A phenylalanine on a loop of the target, a tetratricopeptide repeat family protein from Eubacteriales, is the landmark of the site considered here. The rest of the site is mostly helical and mixes nonpolar side chains with charged ones. The binder is a helical minibinder of 82 residues. Every structure and binding effect described here is a computed prediction, not a measurement.

Target sequence: MLSKETRLDSFKLNIRNAVNSLQNNDFNNAKEHILSAIMANFNAAEPHNLFGIYYELQGNLGLARKHYRASICLNQTLECANRNLERVCMLKYVCSQEYIDYGEL

Starting binder sequence: RRRRRRRRDDEDEERLLRALLALADDDDDADAVREIFALDEEDEEVIAERKKFILKMISKGDPEEFEKFLKRIEEERRRRRR

The two are predicted to dock like this:
Amino acid sequence: MLSKETRLDSFKLNIRNAVNSLQNNDFNNAKEHILSAIMANFNAAEPHNLFGIYYELQGNLGLARKHYRASICLNQTLECANRNLERVCMLKYVCSQEYIDYGEL
Amino acid sequence: RRRRRRRRDDEDEERLLRALLALADDDDDADAVREIFALDEEDEEVIAERKKFILKMISKGDPEEFEKFLKRIEEERRRRRR
Repeated sequence: MLSKETRLDSFKLNIRNAVNSLQNNDFNNAKEHILSAIMANFNAAEPHNLFGIYYELQGNLGLARKHYRASICLNQTLECANRNLERVCMLKYVCSQEYIDYGEL
Repeated sequence: RRRRRRRRDDEDEERLLRALLALADDDDDADAVREIFALDEEDEEVIAERKKFILKMISKGDPEEFEKFLKRIEEERRRRRR
């Protein structure tokens, strides 16, 4: 049904919509868009950074760290996941939207 | 060694393997990841099973959403075959 070109557009749109959803604490929509982005590109690092944020905002730091690490494994140059991972591993960790690195939109 | 990197497909597969190992909880998960990646990826059934496995690993913290997402994908596959 969807062409290759449409899937690439769908990936970027899902990333953008996931970021917006997370910023508005709309976790159901965020999850849907993150999974759809993964389906469009199983090798993409960005959705794992966003899944890390998804779990972090809901207090599951274990899964948050795992997804940030998965994002780093997929793309070492995506510094947002490294910054997020470092932040959630600090002894003085505080969860705040202000400190979360969503990456480039 | 003159080549600085492998073919793109090999590099992508290696990165994905490492990412899934990062998501693994224990040695059994890690073994399952390695087993699914050892299979012949030119086989259509293997490709489909690998995708389902990857989604399952990614969705471990939210199994209900995984079930919903799988249902949607299976419905899509049925529609395309009919």

In the starting model, binder helix 1 lies along the target stretch from K66 to L74. Helix 3 meets target I38, M39, F42, H48 and F51, and helix 4 covers target K31, E32, L35, S36 and M39. Each mutant is made from the parent, meaning the best design so far, and is compared with it. All replacements are in the binder.

The first mutant carries S to M at position 59, in helix 3, where the serine only grazes target L35. With methionine there, the binder is predicted to bind the target more readily. M59 packs against L35, and its longer, nonpolar side chain probably covers a surface that serine can hardly reach. This mutant becomes the parent.

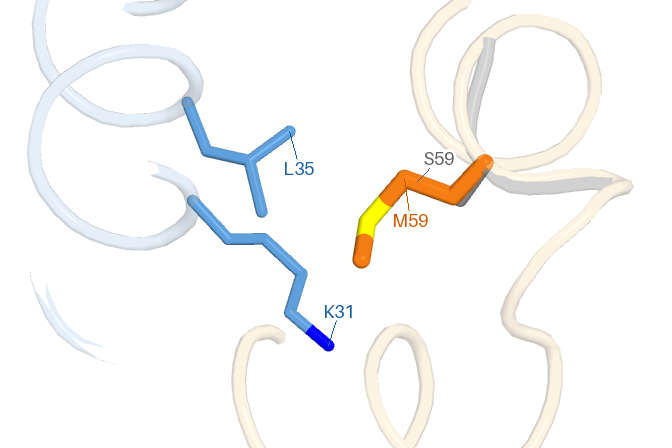
S to M at position 59, with the old side chain in gray, the new one in orange, and target K31 and L35 in blue. The close-ups each come from a single predicted structure, whose polar contacts are dashed; only those that persist from model to model count as bonds in the text.

The replacement D to E at position 27 alters a helix 2 residue that has no lasting contact with the target. It appears inconsequential for predicted binding. The glutamate finds no steady partner either, so the same charge is simply carried on a longer side chain. The parent keeps D27.

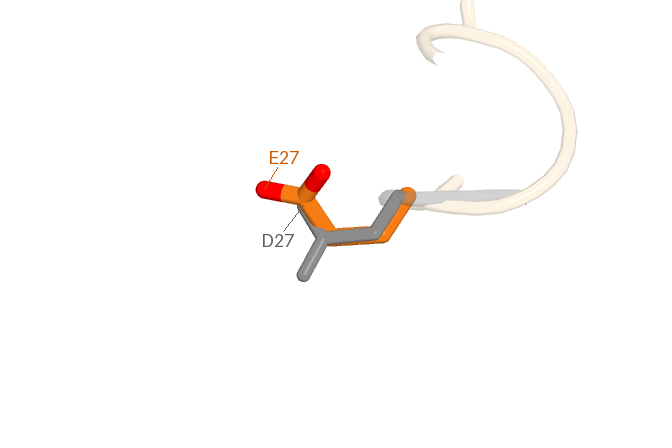
D to E at position 27, with no target residue near enough to draw.

In helix 4, E to Q at position 76 neutralizes a glutamate that does not engage the target. This mutant keeps the parent's computed affinity and is not carried forward. Q76 also stays out of the interface, which suggests that the charge here matters little.

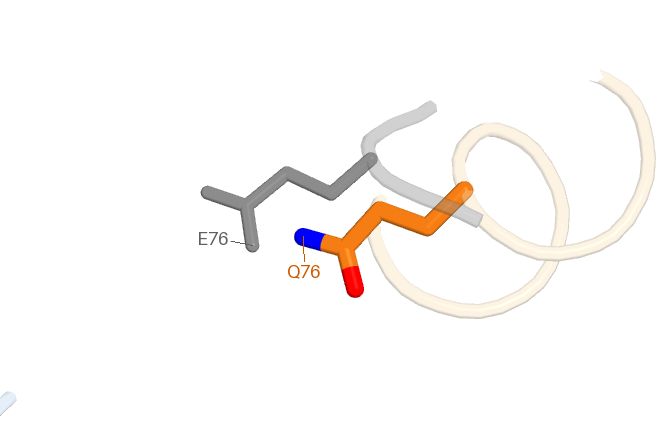
E to Q at position 76, with no target residue in range.

The next mutant has I to H at position 58, in helix 3. The isoleucine rests against target I38, H48 and F51 and has a backbone hydrogen bond to target H67. With histidine installed, the design is expected to be a far inferior binder, and I58 stays. H58 packs against the same residues and hydrogen bonds to target H48, but the bond to H67 is gone. The new bond probably cannot repay the cost of burying a polar ring among largely nonpolar neighbors.

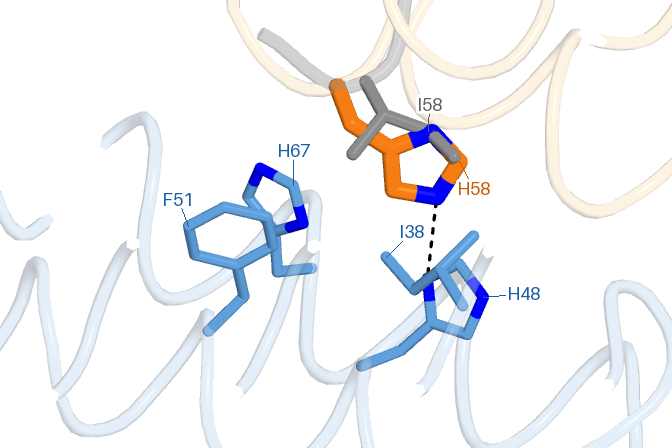
I to H at position 58, with target I38, H48, F51 and H67.

One turn earlier, L to Y at position 55 replaces a leucine lying against target M39 and F42. Relative to the parent, the predicted outcome is a wash, and L55 is retained. Tyrosine keeps both partners, so the position seems to accept an aromatic ring. Elsewhere, binder E65 gains contact with target L35, while binder L16, F69 and R72 lose their contacts with target L74, L35 and E32, respectively.

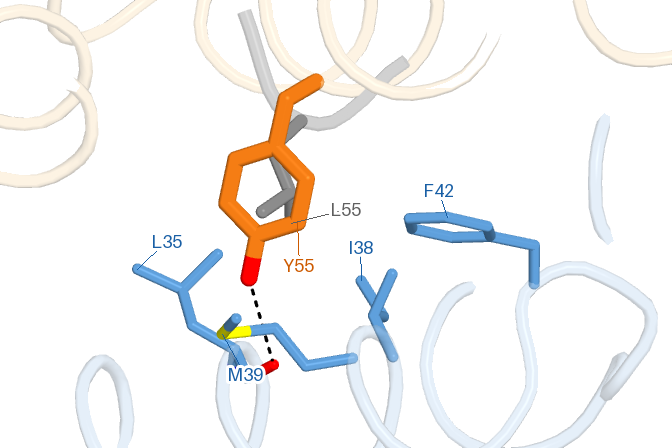
L to Y at position 55, with target L35, I38, M39 and F42.

In the loop after helix 1, D to E at position 25 lengthens a side chain that forms a salt bridge with target K66. By prediction, adding this replacement should make binding no different. E25 only brushes K66, which suggests that the bridge contributes little, as is common for ion pairs open to water. The parent is unchanged.

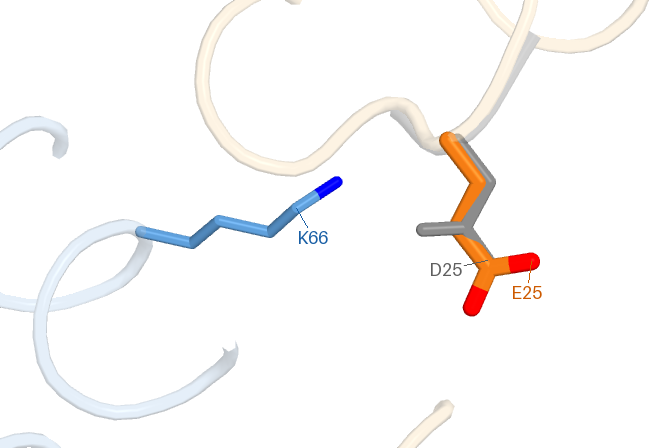
D to E at position 25, with target K66.

One mutant combines I to L at position 58 with M to T at position 59. In the parent, I58 contacts target I38, H48 and F51 and has its backbone bond to H67, while M59 leans on target L35. The binder is now predicted to bind the target more readily, and both replacements pass into the parent.

L58 keeps target I38 and F51, gives up H48 and H67, and reaches L35, which T59 only skims. Helix 4 adds contacts, with binder E65 meeting target L35, binder F69 meeting target E32, and binder K68 forming a salt bridge to E32. Binder L55 loses target F42. Leucine may fit this nonpolar patch better and take over the methionine's role, but neither replacement is tested alone, so the credit cannot be assigned.

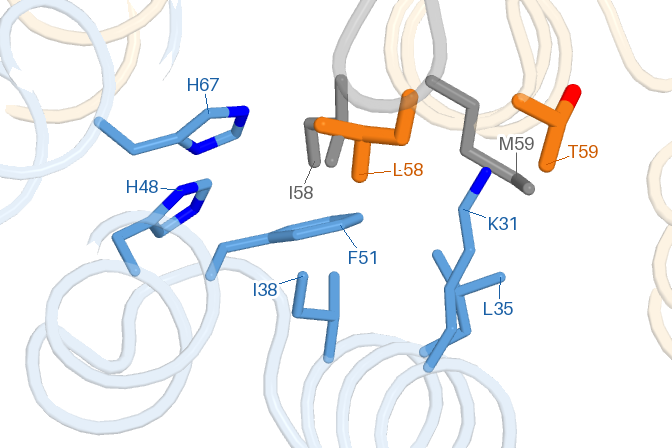
I to L at position 58 and M to T at position 59, with target K31, L35, I38, H48, F51 and H67.

The replacement I to F at position 73 enlarges a helix 4 residue that sits against target M39. It appears beneficial to predicted binding and is carried forward. F73 makes only glancing contact with target M39 and F42, so its own contacts do not explain the gain. Binder L55 does regain target F42, and the ring may act indirectly by adjusting the packing nearby.

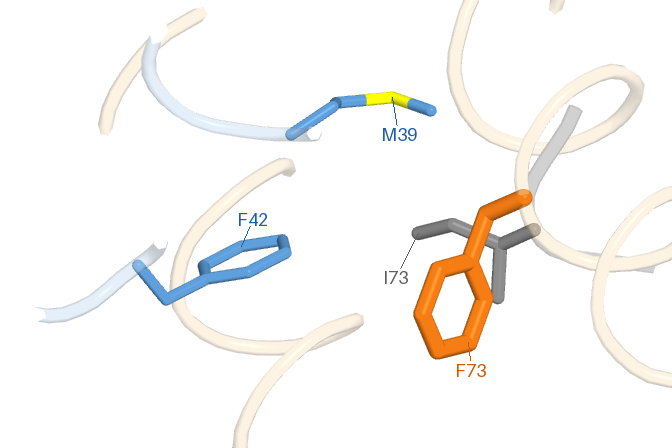
I to F at position 73, with target M39 and F42.

In helix 1, A to V at position 22 adds bulk where alanine touches target R69. The mutant retains the modelled affinity of the parent, which keeps A22. Valine reaches target K66 as well as R69, but touching another flexible, charged side chain probably buries little useful surface.

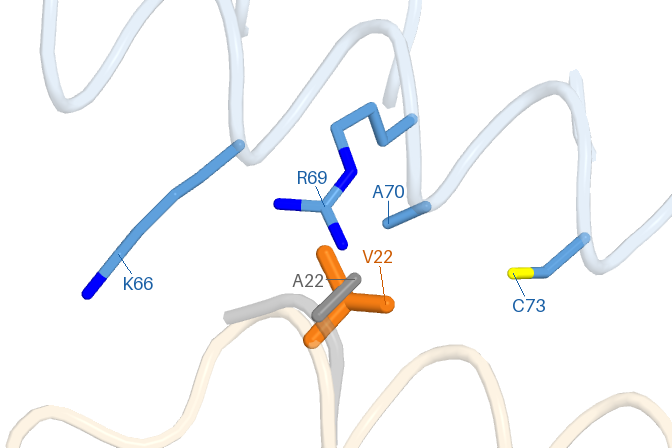
A to V at position 22, with target K66, R69, A70 and C73.

Another mutant pairs A to Q at position 24 with K to N at position 51. A backbone hydrogen bond links loop residue A24 to target K66, and K51, in helix 3, lies against target F42. With both installed, the design is predicted to be a much poorer binder and is set aside. No reliable bound arrangement emerges, so new contacts cannot be read. Asparagine lacks the long hydrocarbon stem that lysine can lay on an aromatic ring, and glutamine might disturb the loop; either or both could be responsible.

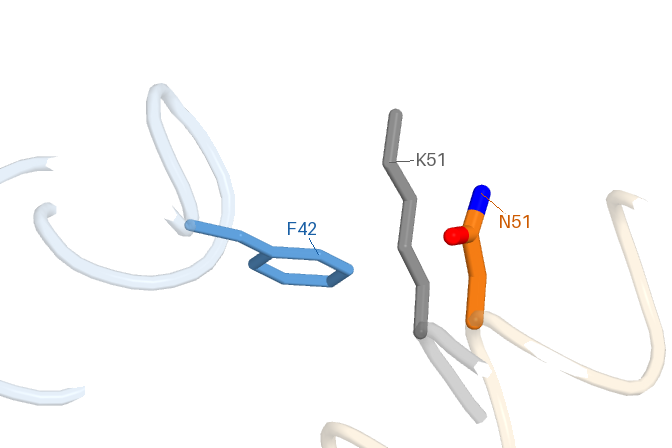
K to N at position 51, with target F42.

The replacement F to Y at position 69 adds a hydroxyl to the helix 4 ring that contacts target E32, L35 and M39. Against the parent, the computed result is neither gain nor loss. Y69 leaves E32 but holds L35 and M39, which suggests that nonpolar packing by the ring is what counts. F69 is retained.

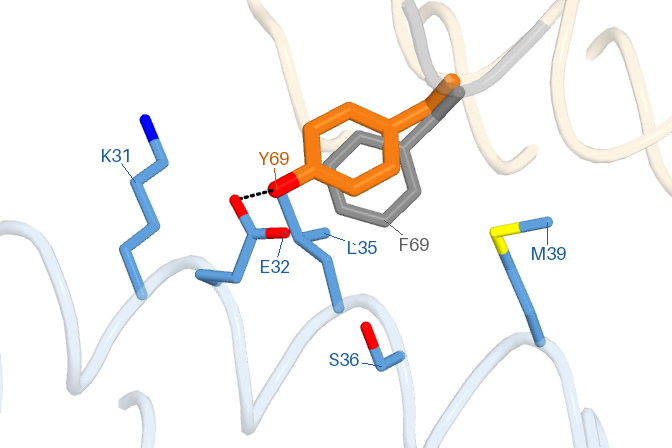
F to Y at position 69, with target K31, E32, L35, S36 and M39.

In helix 2, D to A at position 31 removes a carboxylate with no persistent target partner. This replacement is expected to leave binding neither tighter nor weaker, and it is not kept. The alanine likewise makes no steady contact, consistent with a position outside the interface.

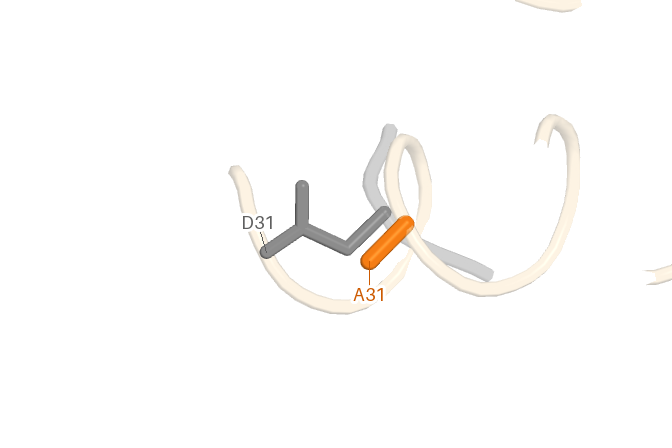
D to A at position 31, with no target residue close enough to show.

The next replacement is L to D at position 23, where the helix 1 leucine nestles against target K66, H67 and A70. The binder is now predicted to bind the target far less readily, so the parent stands. The mutant cannot be placed on the target with confidence. Although target K66 offers a positive charge nearby, the spot probably needs nonpolar contact, and a carboxylate would be costly to strip of water there.

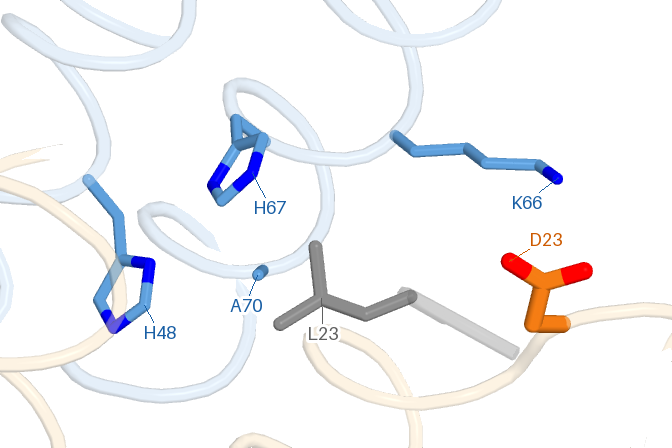
L to D at position 23, overlaid on the parent's pose, with target H48, K66, H67 and A70.

A further mutant joins D to H at position 25 with L to K at position 55. D25 pairs with target K66, and L55 covers target M39 and F42. The combination appears severely detrimental to predicted binding and is dropped. Its position on the target is too uncertain to yield contacts. Because the salt bridge at position 25 seemed dispensable earlier, a charge placed against M39 and F42 is the likelier cause, though the histidine cannot be excluded.

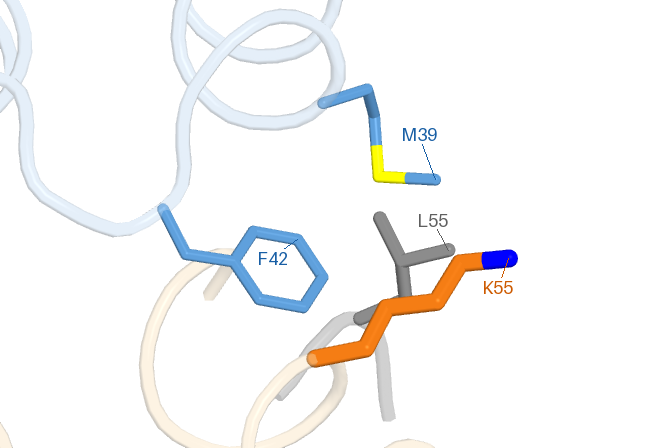
L to K at position 55, with target M39 and F42.

In helix 4, E to L at position 65 is combined with F to Y at position 69. E65 contacts target K31 and L35 and forms a salt bridge with K31, while F69 contacts target E32, L35 and M39. This mutant holds its predicted affinity and does not replace the parent. L65 preserves the packing without the bridge, and Y69 keeps L35 and M39 while hydrogen bonding to the side chain and backbone of target E32. Binder R72 loses its salt bridge to E32, so the polar gains and losses may roughly cancel.

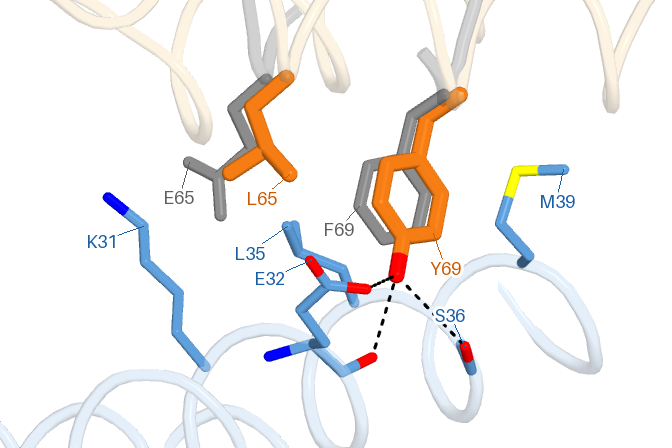
E to L at position 65 and F to Y at position 69, with target K31, E32, L35, S36 and M39.

The replacement L to V at position 23 shortens the side chain that meets target K66, H67 and A70. With valine installed, the design is modelled as an equivalent binder, and L23 stays. V23 keeps only H67, but binder A22 picks up target A70. Set beside the aspartate mutant, this suggests that nonpolar character matters more here than exact size.

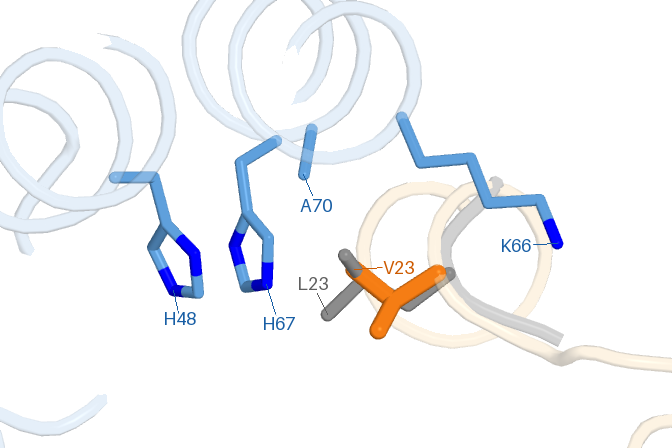
L to V at position 23, with target H48, K66, H67 and A70.

In helix 2, D to Q at position 29 changes a residue without a regular target contact. The predicted outcome is a draw with the parent, which keeps D29. Q29 does not engage the target either. The salt bridge from binder D25 to target K66 disappears, again suggesting that it is dispensable.

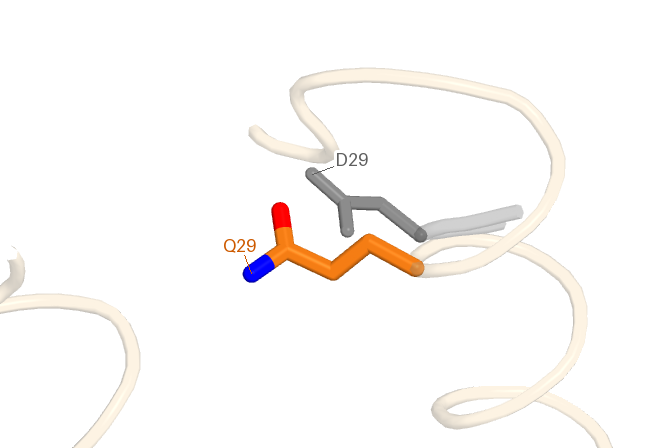
D to Q at position 29, with no target residue nearby to draw.

In helix 1, D to A at position 12 is paired with L to V at position 23. D12 lies at the fringe of target N43, and L23 contacts target K66, H67 and A70. Adding both is expected to make no real difference to binding, and neither is kept. A12 remains at the fringe of N43, V23 retains H67, and binder A22 again takes up target A70, perhaps making up for the shorter side chain.

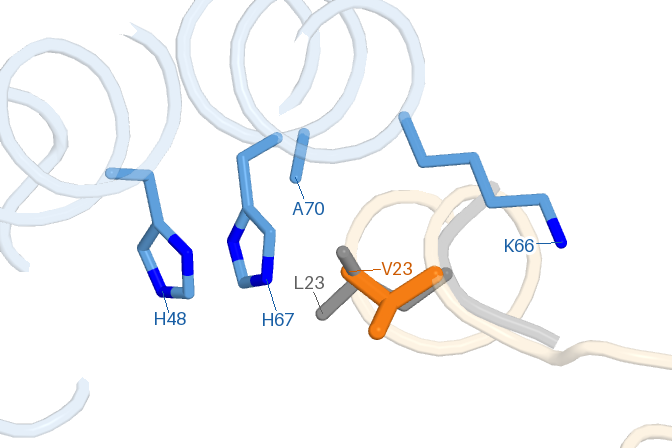
L to V at position 23 in the paired mutant, with target H48, K66, H67 and A70.

The best design overall carries I to L at position 58, S to T at position 59 (by way of M), and I to F at position 73. It is predicted to bind far better than the starting design, and its interface is modelled with confidence.

Final binder sequence: RRRRRRRRDDEDEERLLRALLALADDDDDADAVREIFALDEEDEEVIAERKKFILKMLTKGDPEEFEKFLKRFEEERRRRRR

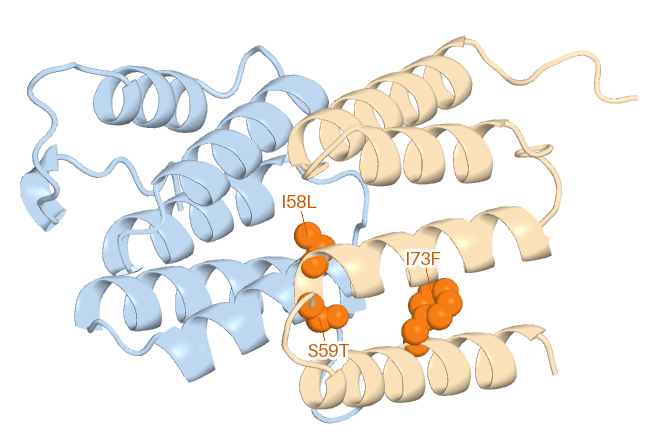
The final complex, with the target in pale blue, the binder in pale orange, and side chains that differ from the start as orange spheres.

The predictions favor a binder that covers target L35, I38, M39, F42 and F51 with nonpolar side chains. Binder position 58 suits an aliphatic residue, and does best among these mutants as leucine alongside T59; beside I58, methionine at position 59 is preferred to serine. Position 55 accepts leucine or tyrosine, position 69 accepts phenylalanine or tyrosine, and position 73 prefers phenylalanine to isoleucine despite little direct contact. Binder K51 and I54 join L55 against target F42. Along helix 1, which contacts target K66 through L74, position 23 calls for a nonpolar residue such as leucine or valine.

Binder D25, E65, K68 and R72 form salt bridges with target K66, K31 and E32, but those from D25, E65 and R72 are each lost in some mutant without a net predicted cost. The replacements in helix 2 and at position 76 offer no gain. The predictions weigh most clearly against aspartate at position 23 and histidine at position 58. Less certainly, since each comes with a second replacement, they also disfavor asparagine at position 51 and lysine at position 55, which would bring polar or charged groups onto the nonpolar surface around target F42.